# Sequential replacements in a nanobody modelled against an integron gene cassette protein

## Sequences and site

The target was a bacterial integron gene cassette protein, and the binder was a nanobody of 113 residues. No binding result given here was measured; structures and outcomes alike were computed.

Target sequence: MTSAEWVEHAYPLQQVVVRLQGTRHSDREAIIDQLETVLARLRAGDVKGSSHDDDFGYSFTVVDASPGPSFFDSPAGQE

Starting binder sequence: DVQLVESGGGLVQPGGSLRLSCAASESLSRIRLMAWYRQGPGEQRELVAVIQASGHTYYADSVKGRFTISRDNAKNMVYLLMSNLRPEDTAVYYCNRGDLDPWGQGTQVTVSS

Co-folded model of the target and the binder:
């Protein structure tokens, strides 16, 4: 549970979501290597982006001032 | 440390073509990403194109369809083939492995009639 004192102190949140994908035939290293491009784009100031060839690709989103919920708010019974 | 040297810039008319080269001091096979950046007068440096060790590429929207990045691991070279150049492509072009430090001296491209 997030207390009101913590929210006033720490919110809004900065959130970055990155999704990497390959097919069942993709090498794990090839899927991971897409993260290098995502990192270069994030460092260049992109706040969203994607690129793919069929089902091999990536996407990312940046929210600089998210009111939540936190990615780590985990109600009982949720996994 | 990898040292990177850019070359191939020059003065070209609108609609023209240039090929930039980036020579690396050590094997590109150990480098996961190579990228081209550019910085115009009074502008921030911007990412132009990326090539991963796998050969997968990314291009900024402003150059997509006109620029082609490639790598030759045997020669430790990365290239940027620029076609249909426009005045707004005028900038100093830098290659970098994505860690943003250090930067080379760059190579000047000027597109003017």
């Amino acid at each position: 549970m997030t207390s009101a004192e913590w929210v006033e102190h720490a919110y809004p949140l900065q959130q970055v979501v990155v999704r990497l994908q390959g097919t069942r035939h993709s090498d794990r290293e090839a899927i991971i290597d897409q993260l290098e491009t995502v990192l270069a784009r994030l460092r260049a100031g992109d706040v969203k982006g994607s690129s793919h060839d069929d089902d091999f690709g990536y996407s990312f989103t940046v929210v600089d001032a998210s009111p939540g919920p936190s990615f780590f708010d985990s109600p009982a019974g949720q996994e | 440390d990898v040292q990177l040297v850019e070359s191939g810039g020059g003065l070209v008319q609108p609609g023209g073509s240039l090929r930039l080269s980036c020579a690396a001091s050590e094997s590109l096979s150990r480098i996961r990403l190579m990228a081209w950046y550019r910085q115009g007068p009074g502008e921030q440096r911007e990412l132009v194109a990326v090539i991963q060790a796998s050969g997968h590429t990314y291009y900024a929207d402003s150059v997509k369809g006109r620029f082609t990045i490639s790598r030759d691991n045997a020669k430790n070279m990365v290239y940027l083939l620029m076609s249909n150049l426009r005045p707004e492509d005028t900038a100093v072009y830098y290659c970098n492995r994505g860690d943003l430090d250090p930067w080379g001296q760059g190579t000047q491209v000027t597109v003017s009639s």

Residues are numbered sequentially along each chain as shown, not by an antibody scheme.

The target site combined a helical face, including Glu29, Asp33, Glu36, Thr37, Ala40 and Arg41, with a strand region around Asp53 and Phe56. The helical face was rich in acidic residues, interrupted by small and basic ones.

In the starting model, binder Arg32 in CDR1 formed salt bridges with target Glu29 and Asp33, while its neighbour Leu33 rested against Glu36. From CDR2, Val50 packed on Thr37, Gln52 hydrogen-bonded to Thr37 and to the backbone of Asp33, His56 packed on target Phe56, and Tyr58 covered Thr37 and Arg41. Framework Leu47 lay against Ala40, Arg41 and Ala44. In CDR3, the backbone of Gly98 hydrogen-bonded to Arg43. This binder was the first baseline.

## 1. Leu33 to Val

The first mutant carried one replacement in CDR1, Leu33 to Val. The leucine had packed on target Glu36. The mutant came out ahead in the prediction and became the baseline. Val33 touched Asp33 as well as Glu36, although binder Gln52 lost its hydrogen bond to the backbone of Asp33. The smaller side chain may have fitted this part of the helix more closely.

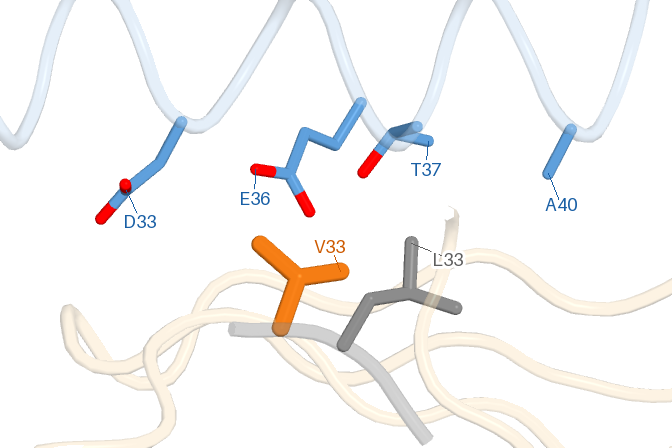
Leu33 (gray) replaced by Val (orange) in the binder, near target Asp33, Glu36, Thr37 and Ala40 (blue). These views use one predicted model apiece and draw its polar contacts as dashes; only those that persist from model to model count as bonds in the text.

## 2. Gly98 to Val and Asp99 to Asn

Two adjacent CDR3 residues changed together: Gly98 to Val and Asp99 to Asn. Neither original residue had a steady target contact in the current baseline. The predicted effect was positive, and both replacements were carried forward. Val98 now packed on target Glu36 and Ala40, while Asn99 only grazed Arg43. Added nonpolar surface against Ala40 probably helped, but the pair was not separated.

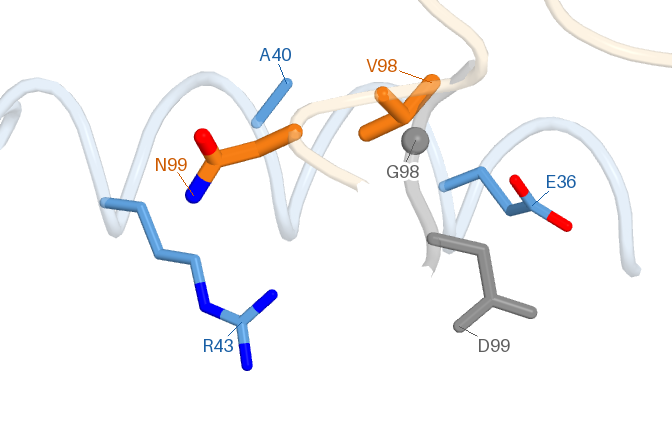
Gly98 to Val and Asp99 to Asn in the binder, with target Glu36, Ala40 and Arg43.

## 3. Arg32 to Ser and Val50 to Pro

This mutant combined Arg32 to Ser in CDR1 with Val50 to Pro in CDR2. Arg32 had packed on target Glu29 and Asp33 and held a salt bridge with Asp33; Val50 had packed on Thr37. Together the replacements were predicted to be severely damaging, so the baseline stood. The model could not place the mutant reliably, leaving no new contacts to interpret. Loss of the positive charge beside acidic residues is a plausible contributor, but the proline may have mattered too.

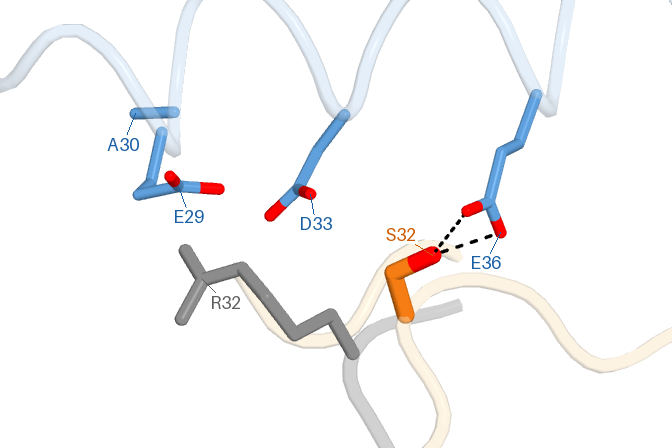
Arg32 to Ser in the binder, with target Glu29, Ala30, Asp33 and Glu36.

## 4. Tyr58 to Ala and Val98 to Thr

Here Tyr58 in CDR2 became Ala and Val98 in CDR3 became Thr. The tyrosine had covered target Thr37 and Arg41, and the valine had packed on Glu36 and Ala40. The mutant fell far behind in the prediction and was not kept. Ala58 made only slight contact with target Thr37 and Tyr58. Thr98 hydrogen-bonded to Glu36 and still packed on it, but no longer reached Ala40. The loss of a large aromatic surface is a likely part of the cause, though the two replacements were not tested apart.

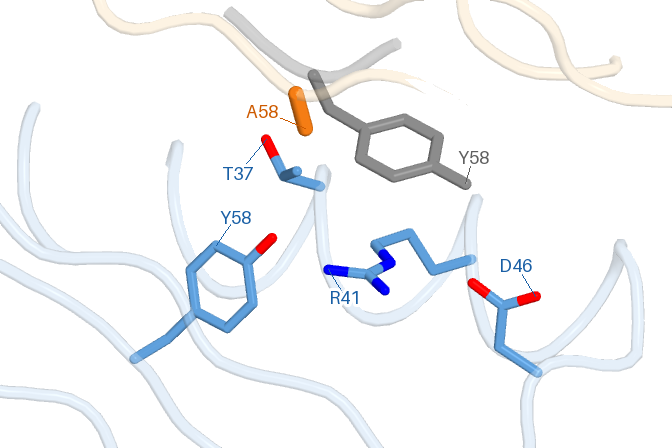
Tyr58 to Ala in the binder, with target Thr37, Arg41, Asp46 and Tyr58.

## 5. Val33 to Leu and Asn99 to His

Val33 returned to the original Leu while, in CDR3, Asn99 became His. Val33 had packed on target Asp33 and Glu36; Asn99 had only grazed Arg43. The predicted effect was strongly negative, and the baseline was unchanged. Leu33 packed on Glu36 and Thr37, His99 had no steady contact, and binder Arg32 lost its packing on Glu29. These modest shifts do not explain so large a drop, nor do they show which replacement caused it.

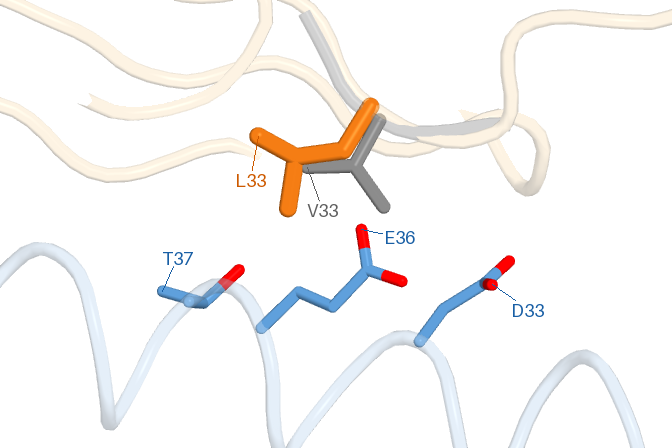
Val33 to Leu in the binder, with target Asp33, Glu36 and Thr37.

## 6. Ser54 to Asn

A single CDR2 replacement turned Ser54, which had no steady target contact, into Asn. It was predicted to be tolerated, with essentially no change, and the baseline kept its serine. Asn54 brushed target Ala30 and Phe56, while binder Tyr58 lost its packing on Thr37. Such weak new contacts were probably too slight to add much.

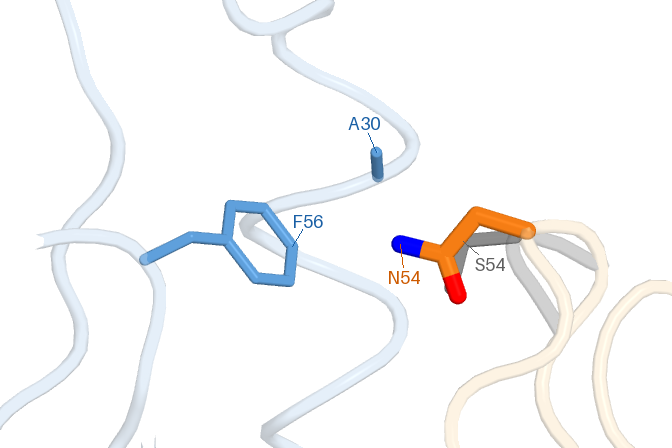
Ser54 to Asn in the binder, with target Ala30 and Phe56.

## 7. Arg32 to Tyr, Ala53 to His and His56 to Leu

Three replacements came together: Arg32 to Tyr in CDR1, and Ala53 to His and His56 to Leu in CDR2. Arg32 had packed on target Glu29 and Asp33 and formed a salt bridge with Asp33. Ala53 had lightly touched Asp33, and His56 had packed on Asp53 and Phe56. In the prediction the mutant came out far behind, so none was adopted. No reliable placement emerged. Tyrosine cannot replace arginine's positive charge, which may have contributed, but the individual effects remained unresolved.

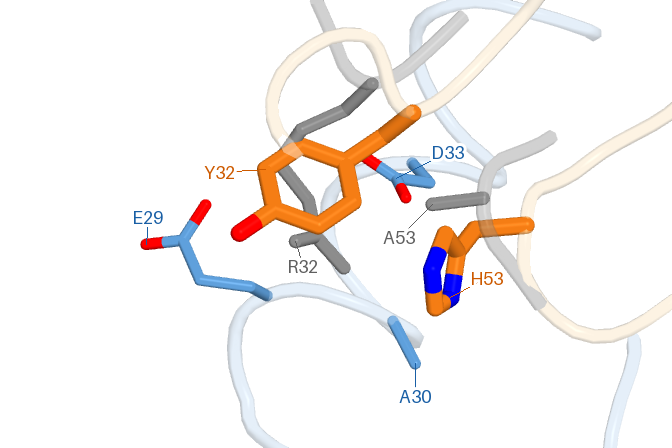
Arg32 to Tyr and Ala53 to His in the binder, with target Glu29, Ala30 and Asp33.

## 8. Gln52 to Glu, Ser54 to Asn and His56 to Arg

All three replacements lay in CDR2: Gln52 to Glu, Ser54 to Asn and His56 to Arg. Gln52 had packed on target Asp33 and Gln34 and hydrogen-bonded to Thr37; Ser54 had lacked steady contact; His56 had packed on Asp53 and Phe56. This set was predicted to be advantageous and entered the baseline whole.

Glu52 kept the Thr37 hydrogen bond and the packing on Gln34. Asn54 again only brushed Ala30 and Phe56, and binder Tyr58 lost its packing on Thr37. Arg56 gained a salt bridge with Asp53 and hydrogen bonds to Gln34, Ser51 and the backbone of Ser51, while still packing on Phe56. Pairing positive Arg56 with negative Asp53 is a plausible source of benefit. Asn54 alone had been neutral, but the other two were not separated.

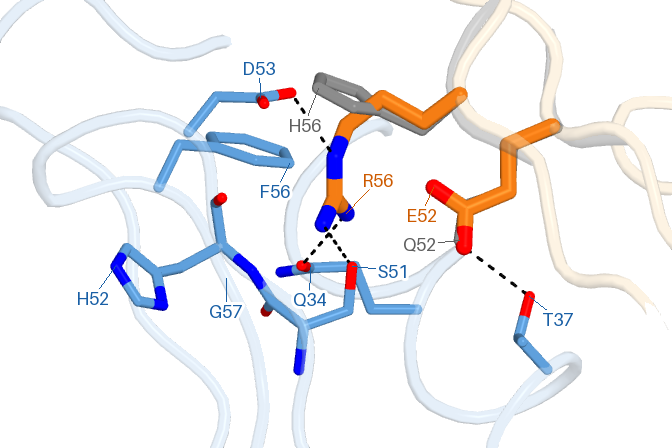
Gln52 to Glu and His56 to Arg in the binder, with target residues including Gln34, Thr37, Ser51, Asp53 and Phe56.

## 9. Arg32 to Lys

Arg32 became Lys, another positively charged residue. In the current baseline the arginine had formed salt bridges with target Asp27 and Asp33 and packed on Glu29 and Asp33. The replacement was predicted to be highly damaging, and Arg32 stayed. Lys32 packed on Asp33 but formed no salt bridge in the model. Packing by binder Val33, Leu47 and Glu52 also thinned, while Arg56 gained contact with target Tyr58. Positive charge alone therefore appeared insufficient here.

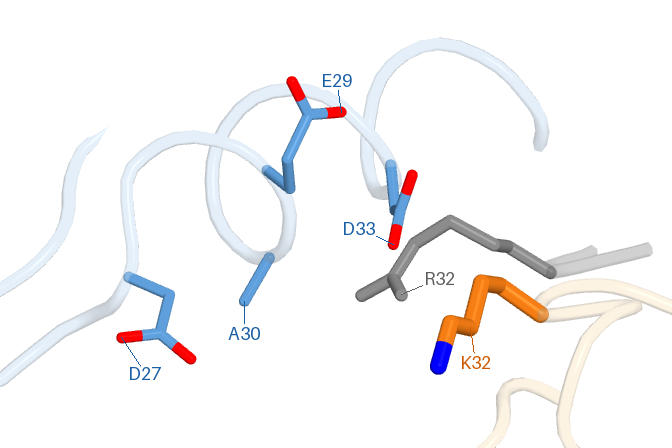
Arg32 to Lys in the binder, with target Asp27, Glu29, Ala30 and Asp33.

## 10. Leu100 to Ser and Asp101 to Gly

In CDR3, Leu100 became Ser and Asp101 became Gly. Neither original residue had steady target contact. The mutant moved ahead in the prediction, and both replacements joined the baseline. The new residues did not touch the target either. Elsewhere, however, Asn99 gained hydrogen bonds to Glu36 and its backbone, and Tyr58 regained packing on Thr37, while Val98 lost Ala40. Any benefit was probably indirect, and the contacts do not divide it between the two.

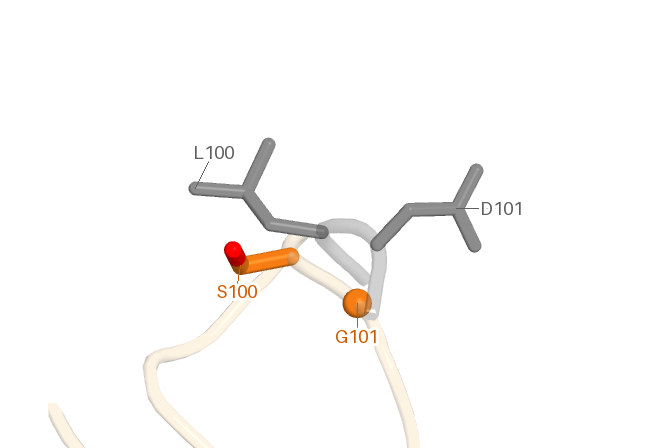
Leu100 to Ser and Asp101 to Gly in the binder, with no target residue close enough to be drawn.

## 11. Arg32 to Leu

Arg32, with its salt bridges to target Asp27 and Asp33 and its packing on Glu29 and Asp33, was replaced by Leu. The predicted effect was strongly negative, leaving the baseline as it was. Leu32 retained only packing on Asp33. Tyr58 gained a hydrogen bond to Asp46, and Val98 regained Ala40, but contacts from Val33, Val50 and Glu52 were lost. An uncharged, greasy side chain was probably a poor match for this acidic patch.

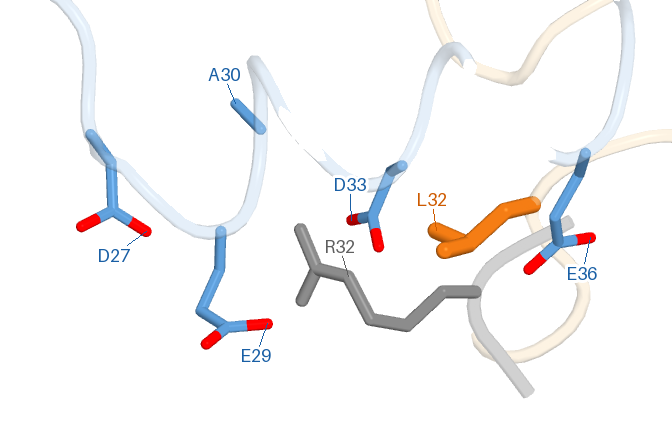
Arg32 to Leu in the binder, with target Asp27, Glu29, Ala30, Asp33 and Glu36.

## 12. Asn99 to Tyr

Asn99 in CDR3 became Tyr. The asparagine had hydrogen-bonded to target Glu36 and to the backbones of Glu36 and Ala40, and packed on Leu39 and Ala40. The mutant came out behind in the prediction, by a plain margin, and was set aside. Tyr99 kept only the packing on Leu39. Binder Val98 regained Ala40, but Tyr58 lost Thr37. Extra aromatic bulk apparently did not compensate for the lost hydrogen bonds.

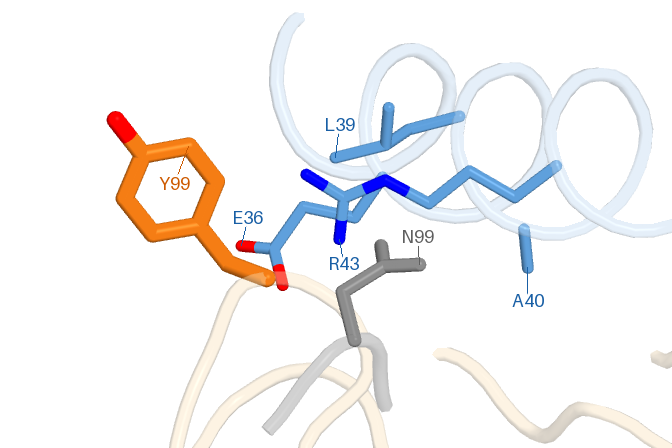
Asn99 to Tyr in the binder, with target Glu36, Leu39, Ala40 and Arg43.

## 13. Arg56 to Gln and Tyr58 to Lys

Two CDR2 residues changed: Arg56 to Gln and Tyr58 to Lys. Arg56 had held the Asp53 salt bridge, the hydrogen bonds to target Gln34 and Ser51, and packing on Phe56; Tyr58 had packed on Thr37 and Arg41. This pair was predicted to be gravely damaging, and neither change was retained. The model gave no dependable placement. Losing a positive charge opposite Asp53 and bringing one toward Arg41 are both plausible problems, but their shares are unknown.

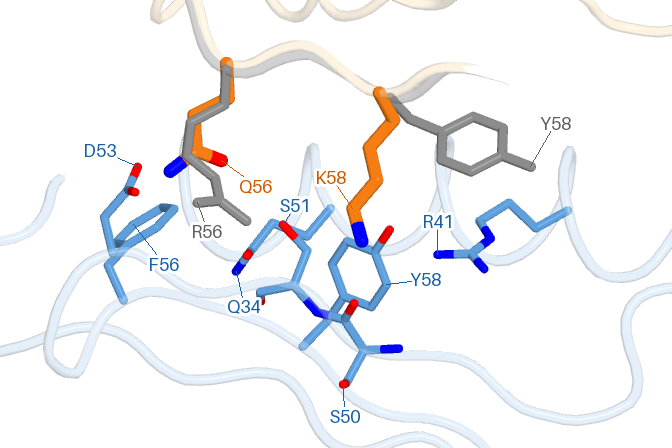
Arg56 to Gln and Tyr58 to Lys in the binder, laid onto the earlier design's pose, with target residues including Gln34, Arg41, Ser51, Asp53 and Phe56.

## 14. Arg32 to Glu

Arg32 became Glu, reversing the charge at a position that had paired with target Asp27 and Asp33 and packed on Glu29 and Asp33. The mutant fell far behind in the prediction, and the baseline held. Glu32 lay close to Asp33, negative against negative, and repulsion probably contributed. Binder Val33, Val50 and Glu52 also lost packing, despite new contacts from Arg56 to target Tyr58 and from Tyr58 to Asp46.

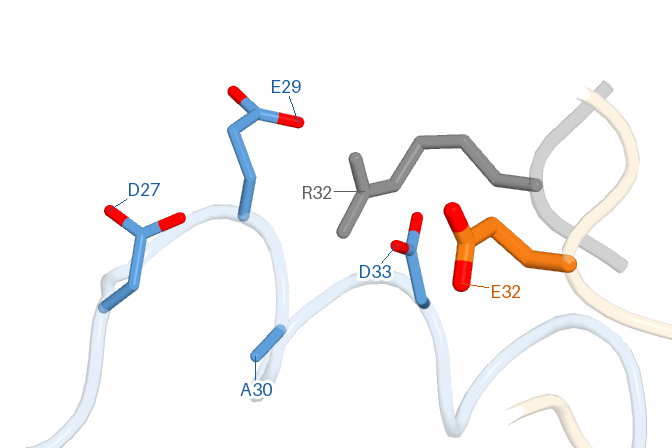
Arg32 to Glu in the binder, with target Asp27, Glu29, Ala30 and Asp33.

## 15. Arg32 to Leu, Val50 to Arg and Val98 to Leu

This mutant joined Arg32 to Leu with Val50 to Arg and Val98 to Leu. Arg32 had made its usual acidic contacts, Val50 had packed on target Thr37, and Val98 had packed on Glu36. The combined effect was predicted to be heavily negative, so all three original residues remained. No trustworthy placement was obtained. Leu32 alone had already been strongly unfavorable in the prediction, which may account for much of the result; the other two changes cannot be judged from it.

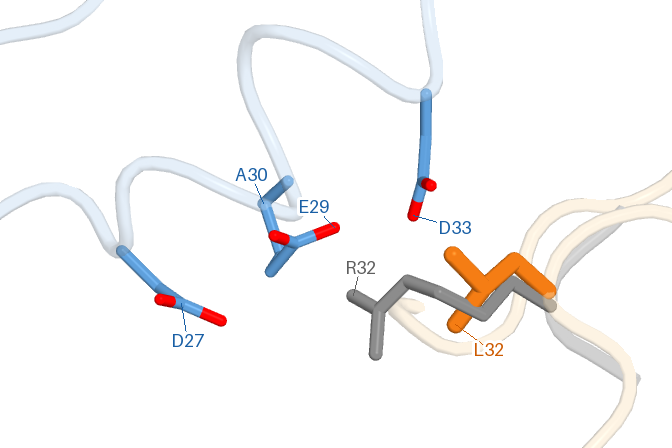
Arg32 to Leu in the binder, laid onto the earlier design's pose, with target Asp27, Glu29, Ala30 and Asp33.

## 16. Arg32 to Ser

Ser replaced Arg32 on its own, removing the side chain that had bridged target Asp27 and Asp33 and packed on Glu29. It was predicted to be profoundly damaging, and the baseline was retained. Ser32 packed on Asp33 and hydrogen-bonded to Glu36, while Tyr58 exchanged its Thr37 packing for a hydrogen bond to Asp46. A short, neutral side chain probably could not make up for the lost charge pairing.

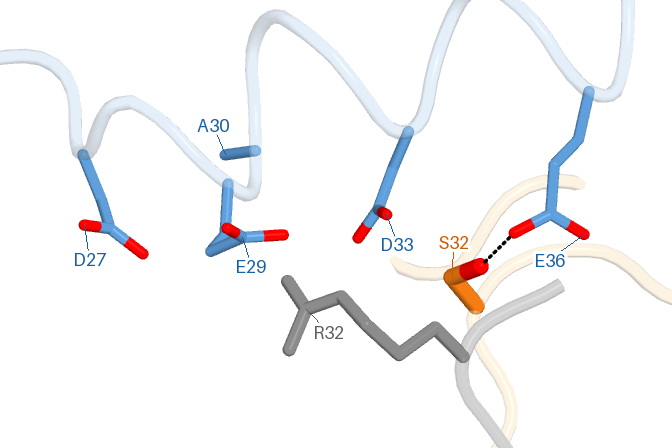
Arg32 to Ser in the binder, with target Asp27, Glu29, Ala30, Asp33 and Glu36.

## 17. Arg32 to Tyr and Tyr58 to Ile

Arg32 became Tyr and Tyr58 became Ile. The arginine had engaged target Asp27, Glu29 and Asp33; the tyrosine had packed on Thr37 and Arg41. In the prediction the pair trailed the baseline by a wide margin and was dropped. Tyr32 found no steady contact, and Ile58 kept only Arg41. Val33, Val50 and Glu52 lost packing as well, though Val98 regained Ala40. The missing charge at position 32 probably weighed heavily, but the contribution of Ile58 was not isolated.

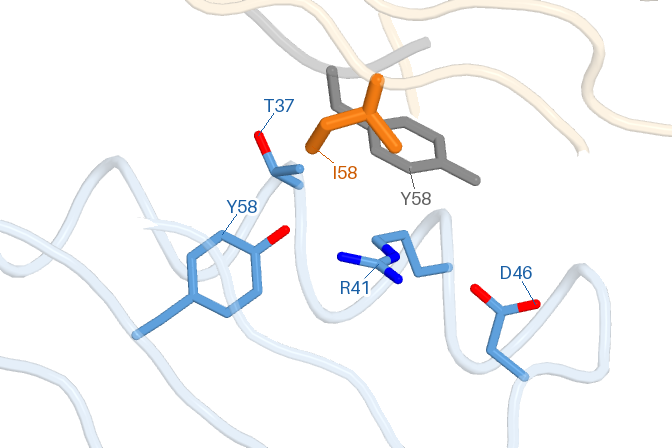
Tyr58 to Ile in the binder, with target Thr37, Arg41, Asp46 and Tyr58.

## 18. Arg56 to Leu

Arg56 alone was replaced by Leu. The arginine had formed a salt bridge with target Asp53, hydrogen-bonded to Gln34 and Ser51, including the Ser51 backbone, and packed on Phe56. The predicted effect was negative, plainly but not drastically, and Arg56 was kept. Leu56 preserved only the Phe56 packing, and binder Arg32 lost its salt bridge with Asp27. Nonpolar contact apparently could not replace the charge pairing and hydrogen bonds.

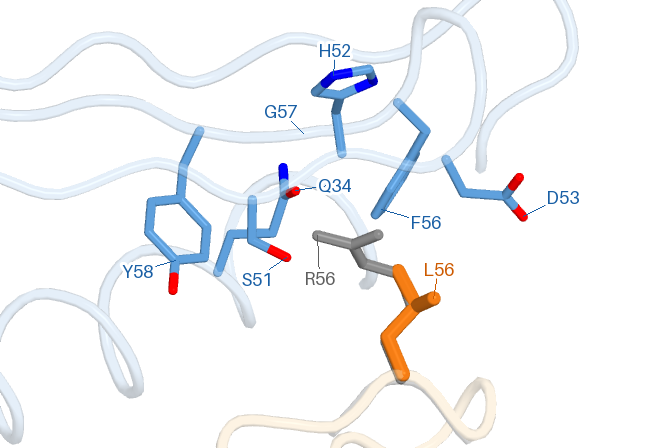
Arg56 to Leu in the binder, with target residues including Gln34, Ser51, Asp53, Phe56 and Tyr58.

## Final design

The best design was the baseline established by mutant 10. It carried Val33, Glu52, Asn54, Arg56, Val98, Asn99, Ser100 and Gly101, and was predicted to be far better than the starting binder, with a confidently modelled interface.

Final binder sequence: DVQLVESGGGLVQPGGSLRLSCAASESLSRIRVMAWYRQGPGEQRELVAVIEANGRTYYADSVKGRFTISRDNAKNMVYLLMSNLRPEDTAVYYCNRVNSGPWGQGTQVTVSS

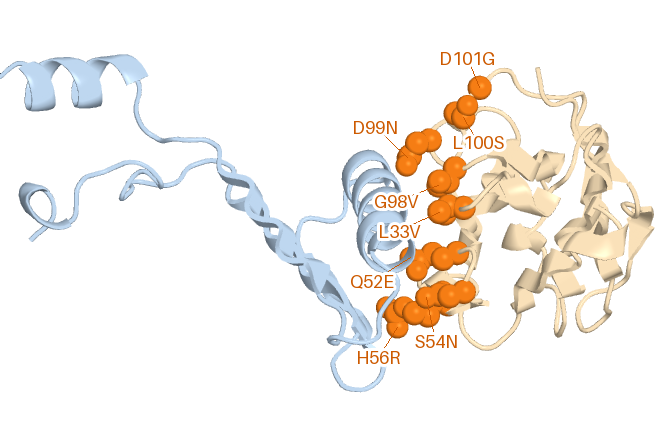
The whole final complex, with the target in pale blue, the binder in pale orange, and the side chains that differ from the start as orange spheres.

## What this target wants from a binder

The predictions most clearly favor arginine at binder position 32, facing target Asp27, Glu29 and Asp33. Lys, Leu, Glu and Ser each fell far behind there as single replacements, so neither positive charge alone nor simple packing sufficed. Arginine is also favored at position 56, beside Asp53, Ser51 and Phe56. Leucine alone was worse; the step from histidine to arginine came with other changes.

Along the helix, a small nonpolar residue suits position 33: valine was predicted to beat leucine directly. Valines at 50 and 98 contacted Thr37 and Glu36, but their alternatives were tested only in combinations. Tyrosine at 58 spanned Thr37 and Arg41; Ala, Lys and Ile all accompanied large predicted losses, though never alone. Asparagine at 99 is favored for its hydrogen bonds around Glu36 and Ala40, and the bulkier tyrosine was worse.

Glutamate at 52 is compatible with Thr37 and Gln34, but its separate value is unknown. Position 54 appears permissive, and the Ser100 and Gly101 pair seems to act without touching the target. Leu47 packed on Ala40 but was never varied. Above all, the predictions advise against negative charge beside Asp33, and against giving up the arginines that answer the target's acidic residues.